# Side-chain substitutions in a minibinder against a ketosteroid isomerase-like protein

The target is a ketosteroid isomerase-like protein from Actinomycetes: MNRATEALFERYHAAWVGHDPDAIAGMHSVGSVFHVHTGQEPAHGREAIRQSAAHVFELVPDLGFEPVSLRVGEDYWVAEWKMTGTTSAGVPVEIDLVDVVSVEDGLVAGKQSYVDGAAMRAAMGG

The starting design is a 66-residue minibinder: SNFSPETKKIAKEGLEIFKKDGLEGAKEFLKKQMEAIKSSKQAVEELKIVKASLSVEAVREKQRNQ

Folding the sequences together gives this model.
Amino acid sequence: MNRATEALFERYHAAWVGHDPDAIAGMHSVGSVFHVHTGQEPAHGREAIRQSAAHVFELVPDLGFEPVSLRVGEDYWVAEWKMTGTTSAGVPVEIDLVDVVSVEDGLVAGKQSYVDGAAMRAAMGG
Amino acid sequence: SNFSPETKKIAKEGLEIFKKDGLEGAKEFLKKQMEAIKSSKQAVEELKIVKASLSVEAVREKQRNQ
Repeated sequence: MNRATEALFERYHAAWVGHDPDAIAGMHSVGSVFHVHTGQEPAHGREAIRQSAAHVFELVPDLGFEPVSLRVGEDYWVAEWKMTGTTSAGVPVEIDLVDVVSVEDGLVAGKQSYVDGAAMRAAMGG
Repeated sequence: SNFSPETKKIAKEGLEIFKKDGLEGAKEFLKKQMEAIKSSKQAVEELKIVKASLSVEAVREKQRNQ
């Protein structure tokens, strides 16, 4: 029975779709880690996580997610997405990624985002 | 979320269309609603969340039937 973790997933995803960094950070535990694997350092703690989310929304103001698969366990989920949008420079975003999320005490304790690096470089330049 | 009553009504209609016509029917309905209310940025953003929720539900239903 994964009802609590599924409910957290639903609220957490709604916060990302709604571009709400405060709500996102509030669903992470105090010691949580958000790491986007593109060569960036992990964000540790709620404020760094809020800032990381806010930055993504600045880069891709129409950021969205097309779901590909979702596996929800008792204290984790794994979600495959196609990340969509348009960068502020007008470059289309179409990037495959997978989130591996750990849950502790009803909060996101860690989120690892593994991203198609070639597609990320094409969208962000460089 | 604390969606407006108007958004909640549209979301309920979208869910019924999803049950009857599937995800693409619901998406088309929501697209038309977003175009019709284009002057309300908040309502458009709320409907995007509704659409995202239905998209996830469609994936979960597909996985349950496998």

The site on the target combines helical residues (E6, F9, E10, H13, A14, V17 and G18), a loop residue (D20) and strand residues (P67, V68, S69, L70, R71 and W81). All structures and binding effects described here come from computation, and none is an experimental finding.

Each step makes one or more substitutions in the incumbent, meaning the best design so far, and is judged against it. The starting design is the first incumbent, and it cannot be placed on the target with confidence.

## Step 1: A52L and Q63L

If A52L and Q63L are made, binding is predicted to be poorer. Both put leucine on the binder's third helix, replacing a small methyl group and a polar amide. Neither design has a reliable placement, so contacts cannot explain the loss.

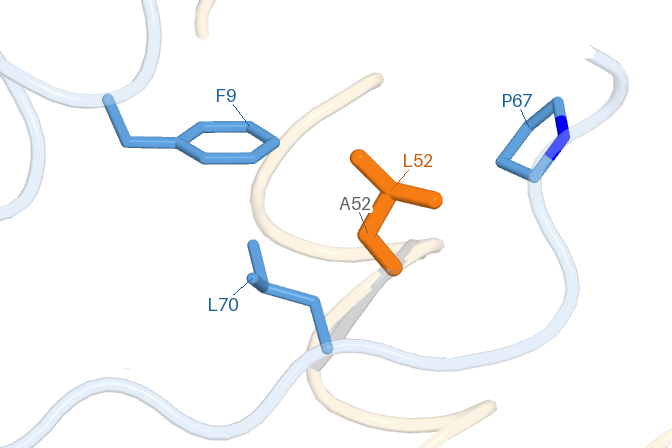
A52L near target F9, P67 and L70, with the old binder laid onto the new pose, the old side chain gray, the new one orange and target residues blue. Throughout, dashed lines are the polar contacts of just the one model drawn; only those that persist from model to model count as bonds in the text.

## Step 2: V56E and Q63N

Once V56E and Q63N are introduced, the design is expected to become a weaker binder. On the third helix, a hydrophobic side chain turns acidic and an amide is shortened. The binding geometry stays uncertain, and the two effects cannot be separated.

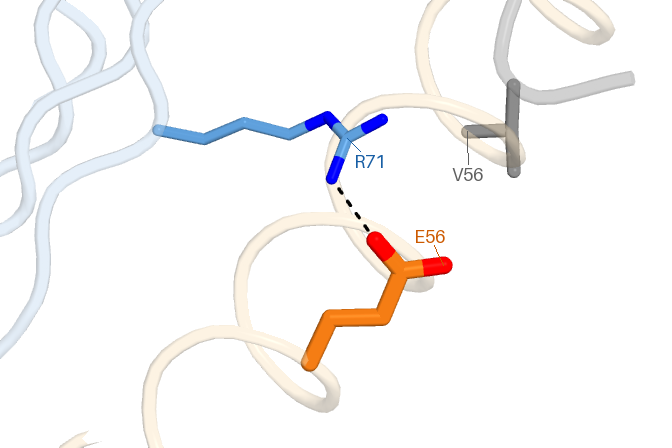
V56E near target R71, with the old binder superposed on the new pose.

## Step 3: R60Y

The R60Y variant binds the target worse, according to the prediction. A flexible, positively charged side chain on the third helix gives way to a neutral aromatic ring. The lost charge may matter, but there are no trustworthy contacts here to show it.

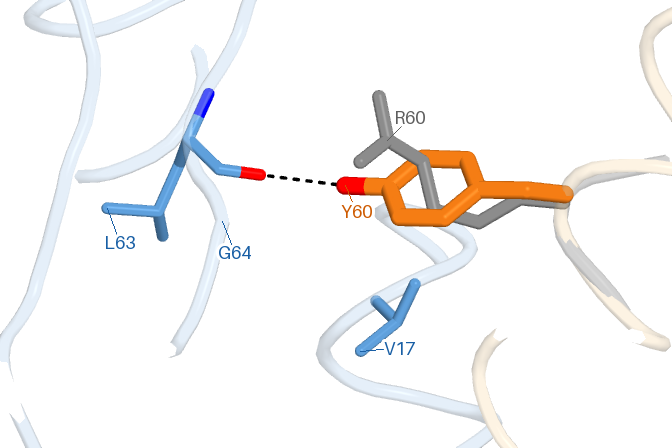
R60Y with target V17, L63 and G64, the old binder overlaid on the new pose.

## Step 4: K48L

If K48L is made, modelled binding is poorer. Leucine generally suits a helix, but it costs the third helix a positive charge and adds hydrophobic surface. With no settled placement before or after, the cause remains open.

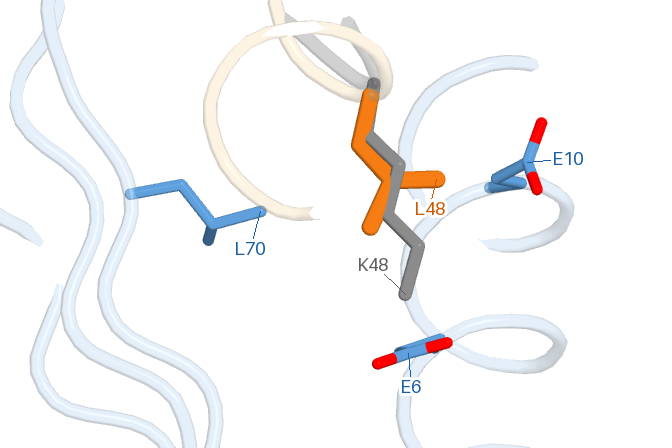
K48L with target E6, E10 and L70, the old binder laid onto the new pose.

## Step 5: V56A and R60H

Once V56A and R60H are introduced, predicted binding weakens. Both shorten side chains on the third helix, and histidine is usually uncharged at neutral pH. Again there is no dependable interface to inspect, and the starting design remains the incumbent.

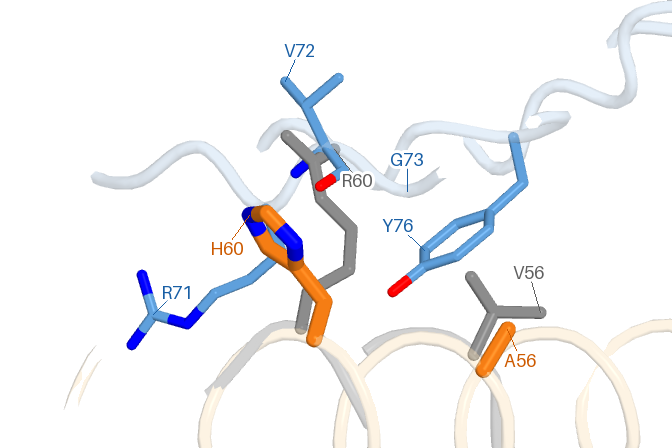
V56A and R60H with target R71, V72, G73 and Y76, the old binder superposed on the new pose.

## Step 6: S39N and E45K

The variant with S39N and E45K is predicted to bind far better, and it becomes the incumbent. The binder now takes a well-defined position on the target. Its N39, in a loop, makes no lasting contact, while K45, on the third helix, only grazes target G18.

So light a touch hardly explains so large a gain. Reversing the charge at position 45 may ease repulsion from acidic target residues such as D20, or asparagine may suit the loop's shape. Because the substitutions arrive together, neither can take the credit alone.

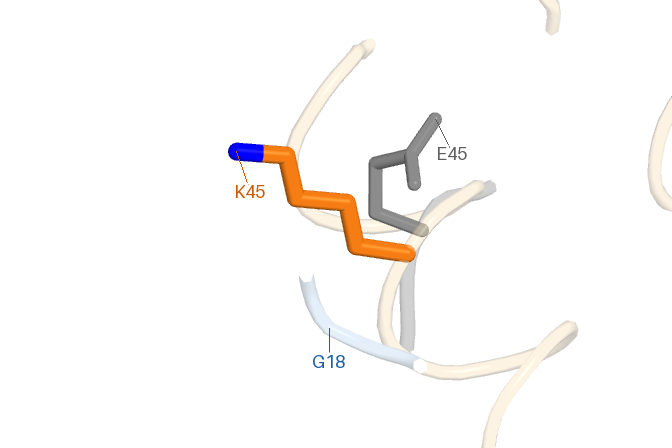
E45K beside target G18.

## Step 7: I49Q and V59L

If I49Q and V59L are made, binding is expected to be far poorer. In the incumbent's third helix, I49 rests against target A14, V17 and G18, and V59 lies against the strand residues P67, V68 and S69. The variant has no reliable placement. Glutamine may be too polar for the first patch, or leucine too long for the second.

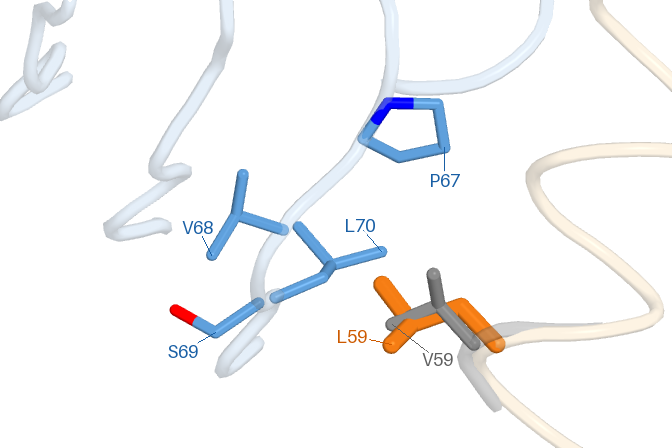
V59L with target P67, V68, S69 and L70.

## Step 8: I49Y and Q63W

Once I49Y and Q63W are introduced, the design becomes a far weaker binder in the prediction. Beforehand, I49 covers its nonpolar patch, while binder Q63 leans on target S69 and hydrogen-bonds to the backbone of L70. Afterwards the complex is too uncertain to read. The rings may be too bulky, and tryptophan is unlikely to reproduce glutamine's bonding geometry.

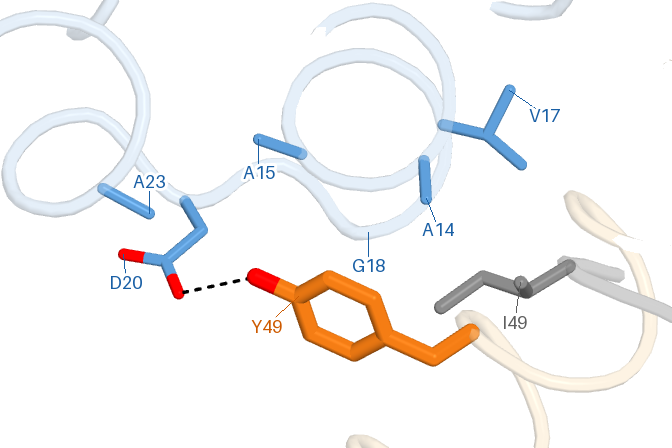
I49Y with target A14, A15, V17, G18, D20 and A23.

## Step 9: R60H

The R60H variant is computed to bind far worse. In the incumbent, R60 reaches from the third helix to form salt bridges with target E6 and E10, and it also touches L70. With histidine, the binder loses its defined position. This lone substitution suggests that arginine's reach and positive charge matter at the acidic patch, which also fits the loss with tyrosine in step 3.

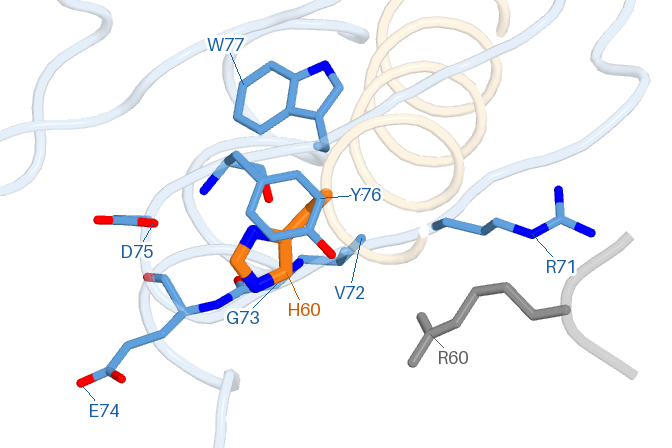
R60H with target R71, V72, G73, E74, D75, Y76 and W77, the variant laid onto the earlier design's pose.

## Step 10: V56I

If V56I is made, binding is predicted to be better, and the substitution is carried forward. Valine, on the third helix, contacts target F9 and P67. Isoleucine keeps these and also reaches H13 and W81, so its extra carbon probably fills this largely aromatic pocket more completely. The gain comes even though binder I49 loses touch with target G18.

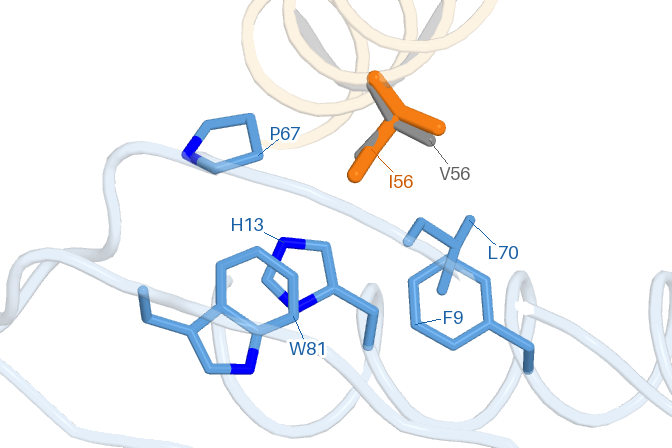
V56I among target F9, H13, P67, L70 and W81.

## Step 11: I56Y

Once I56Y is introduced, the design is expected to be a far weaker binder. Tyrosine meets the same target residues as isoleucine (F9, H13, P67 and W81), and binder Q63 gains contact with target S69, so the contacts alone do not explain the drop. A rigid ring may crowd the pocket or bury its hydroxyl poorly. Having the same neighbours does not guarantee an equally good fit.

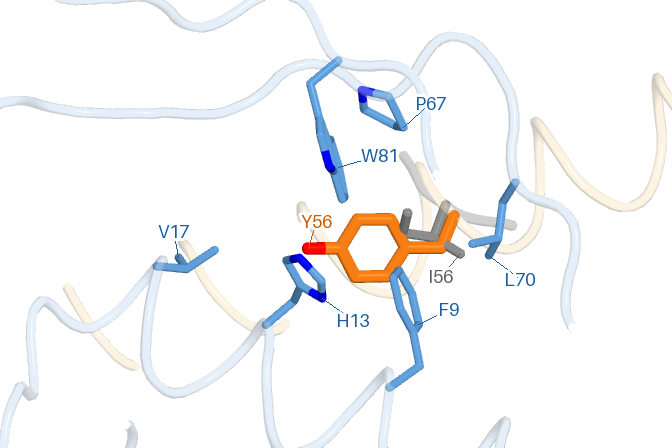
I56Y among target F9, H13, V17, P67, L70 and W81.

## Step 12: I56Y and Q63W

The variant with I56Y and Q63W binds far worse in the model. The incumbent seats I56 in the pocket and bonds Q63 to the backbone of target L70, whereas the variant cannot be placed reliably. Tyrosine alone already brings a large loss, so tryptophan's share is uncertain.

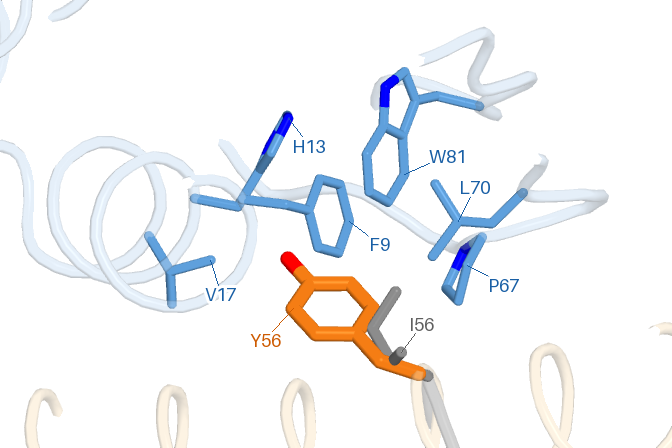
I56Y in the paired variant, with target F9, H13, V17, P67, L70 and W81.

## Step 13: K27S

If K27S is made, predicted binding is comparable, and the incumbent stays. K27, on the binder's second helix, forms a salt bridge with target E66, while serine has no steady partner. Elsewhere, binder Q63 picks up contact with target S69. The bridge seems to contribute little, as often happens when water competes for the charges.

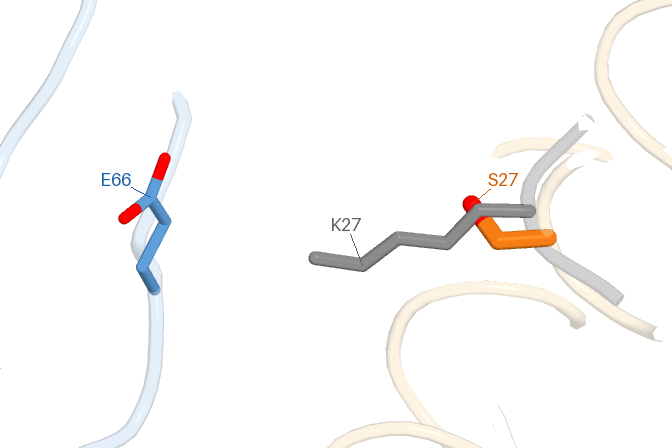
K27S beside target E66.

## Step 14: A52S and I56V

Once A52S and I56V are introduced, computed binding becomes weaker. On the third helix, S52 keeps alanine's contact with target V17 and adds a hydrogen bond to H13. V56 retains target F9, P67 and W81 but loses H13. Binder R60 and Q63 also gain packing against target L70 and S69, respectively.

Step 10 points to the return to valine as a likely cause. Serine's own effect is unclear, but the added contacts do not make up the difference.

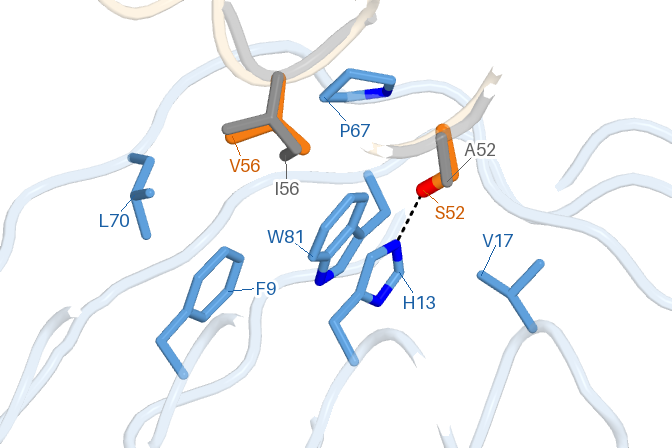
I56V and A52S with target F9, H13, V17, P67, L70 and W81.

## Step 15: K27H and I37R

The variant with K27H and I37R is predicted to bind better, and it becomes the incumbent. Both positions lie on the second helix. H27 gives up the salt bridge to target E66 without finding another partner, and position 37 has no persistent target contact before or after.

Contacts therefore do not account for the gain. Arginine may suit a solvent-facing position better than isoleucine, but neither substitution is tested alone.

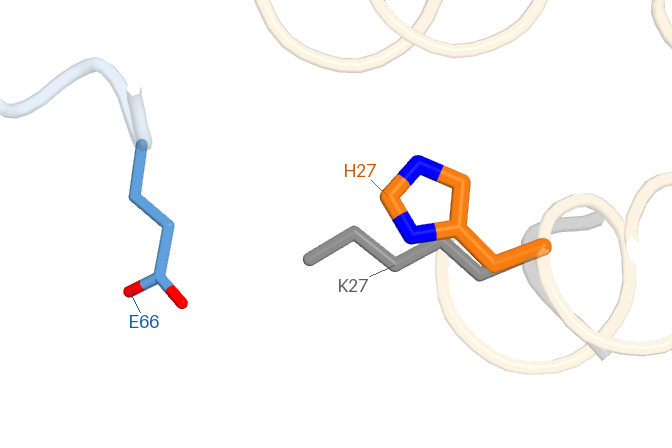
K27H beside target E66.

## Step 16: K45L and I49W

If K45L and I49W are made, binding is expected to be far poorer, so both are set aside. In the incumbent's third helix, K45 sits against target G18, and I49 against A14 and V17. The variant has no dependable placement. Losing the charge near target D20 could hurt, as could forcing a large ring onto a patch that accommodates isoleucine.

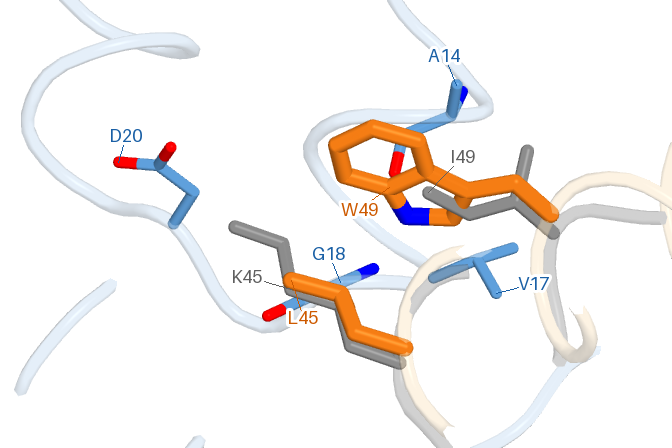
I49W and K45L with target A14, V17, G18 and D20.

## The resulting design

The best design comes from step 15 and carries K27H, I37R, S39N, E45K and V56I. It is predicted to bind far better than the start, with a confidently modelled interface.

Its sequence is: SNFSPETKKIAKEGLEIFKKDGLEGAHEFLKKQMEARKNSKQAVKELKIVKASLSIEAVREKQRNQ

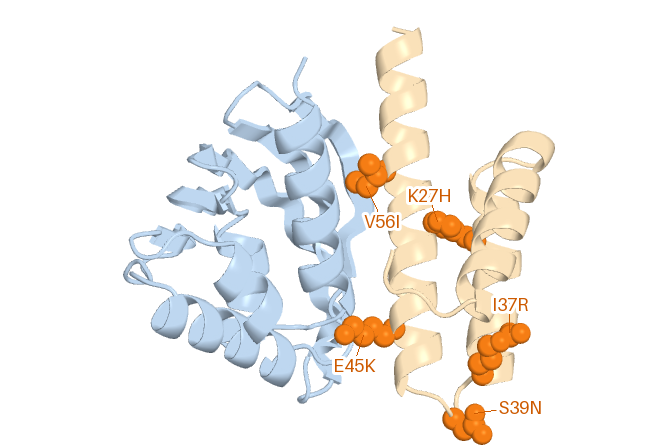
The whole complex, with the target pale blue, the binder pale orange and side chains that differ from the start as orange spheres.

## What this target wants from a binder

The predictions favor an interface carried by the binder's third helix, with the clearest evidence at positions 56 and 60. At 56, they favor a branched aliphatic side chain against target F9, H13, P67 and W81, with isoleucine ahead of valine and far ahead of tyrosine. At 60, they favor arginine, long and positive, paired with target E6 and E10.

Around these, binder I49 covers target A14 and V17, the small A52 meets V17, and S55 touches P67. Binder V59 lies along target P67 to S69, and Q63 hydrogen-bonds to target R71 and the L70 backbone. Keeping positions 49 and 59 aliphatic and modest in size, 52 small and 63 glutamine is consistent with the predictions, though these positions change only in pairs and S55 is never varied. Likewise, K45, beside target G18, is favored together with N39, and H27 together with R37.

The predictions argue against tyrosine at 56 and histidine or tyrosine at 60. Less directly, they discourage polar or aromatic replacements at 49, glutamate or leucine at 45, and tryptophan at 63, while the salt bridge to target E66 appears dispensable.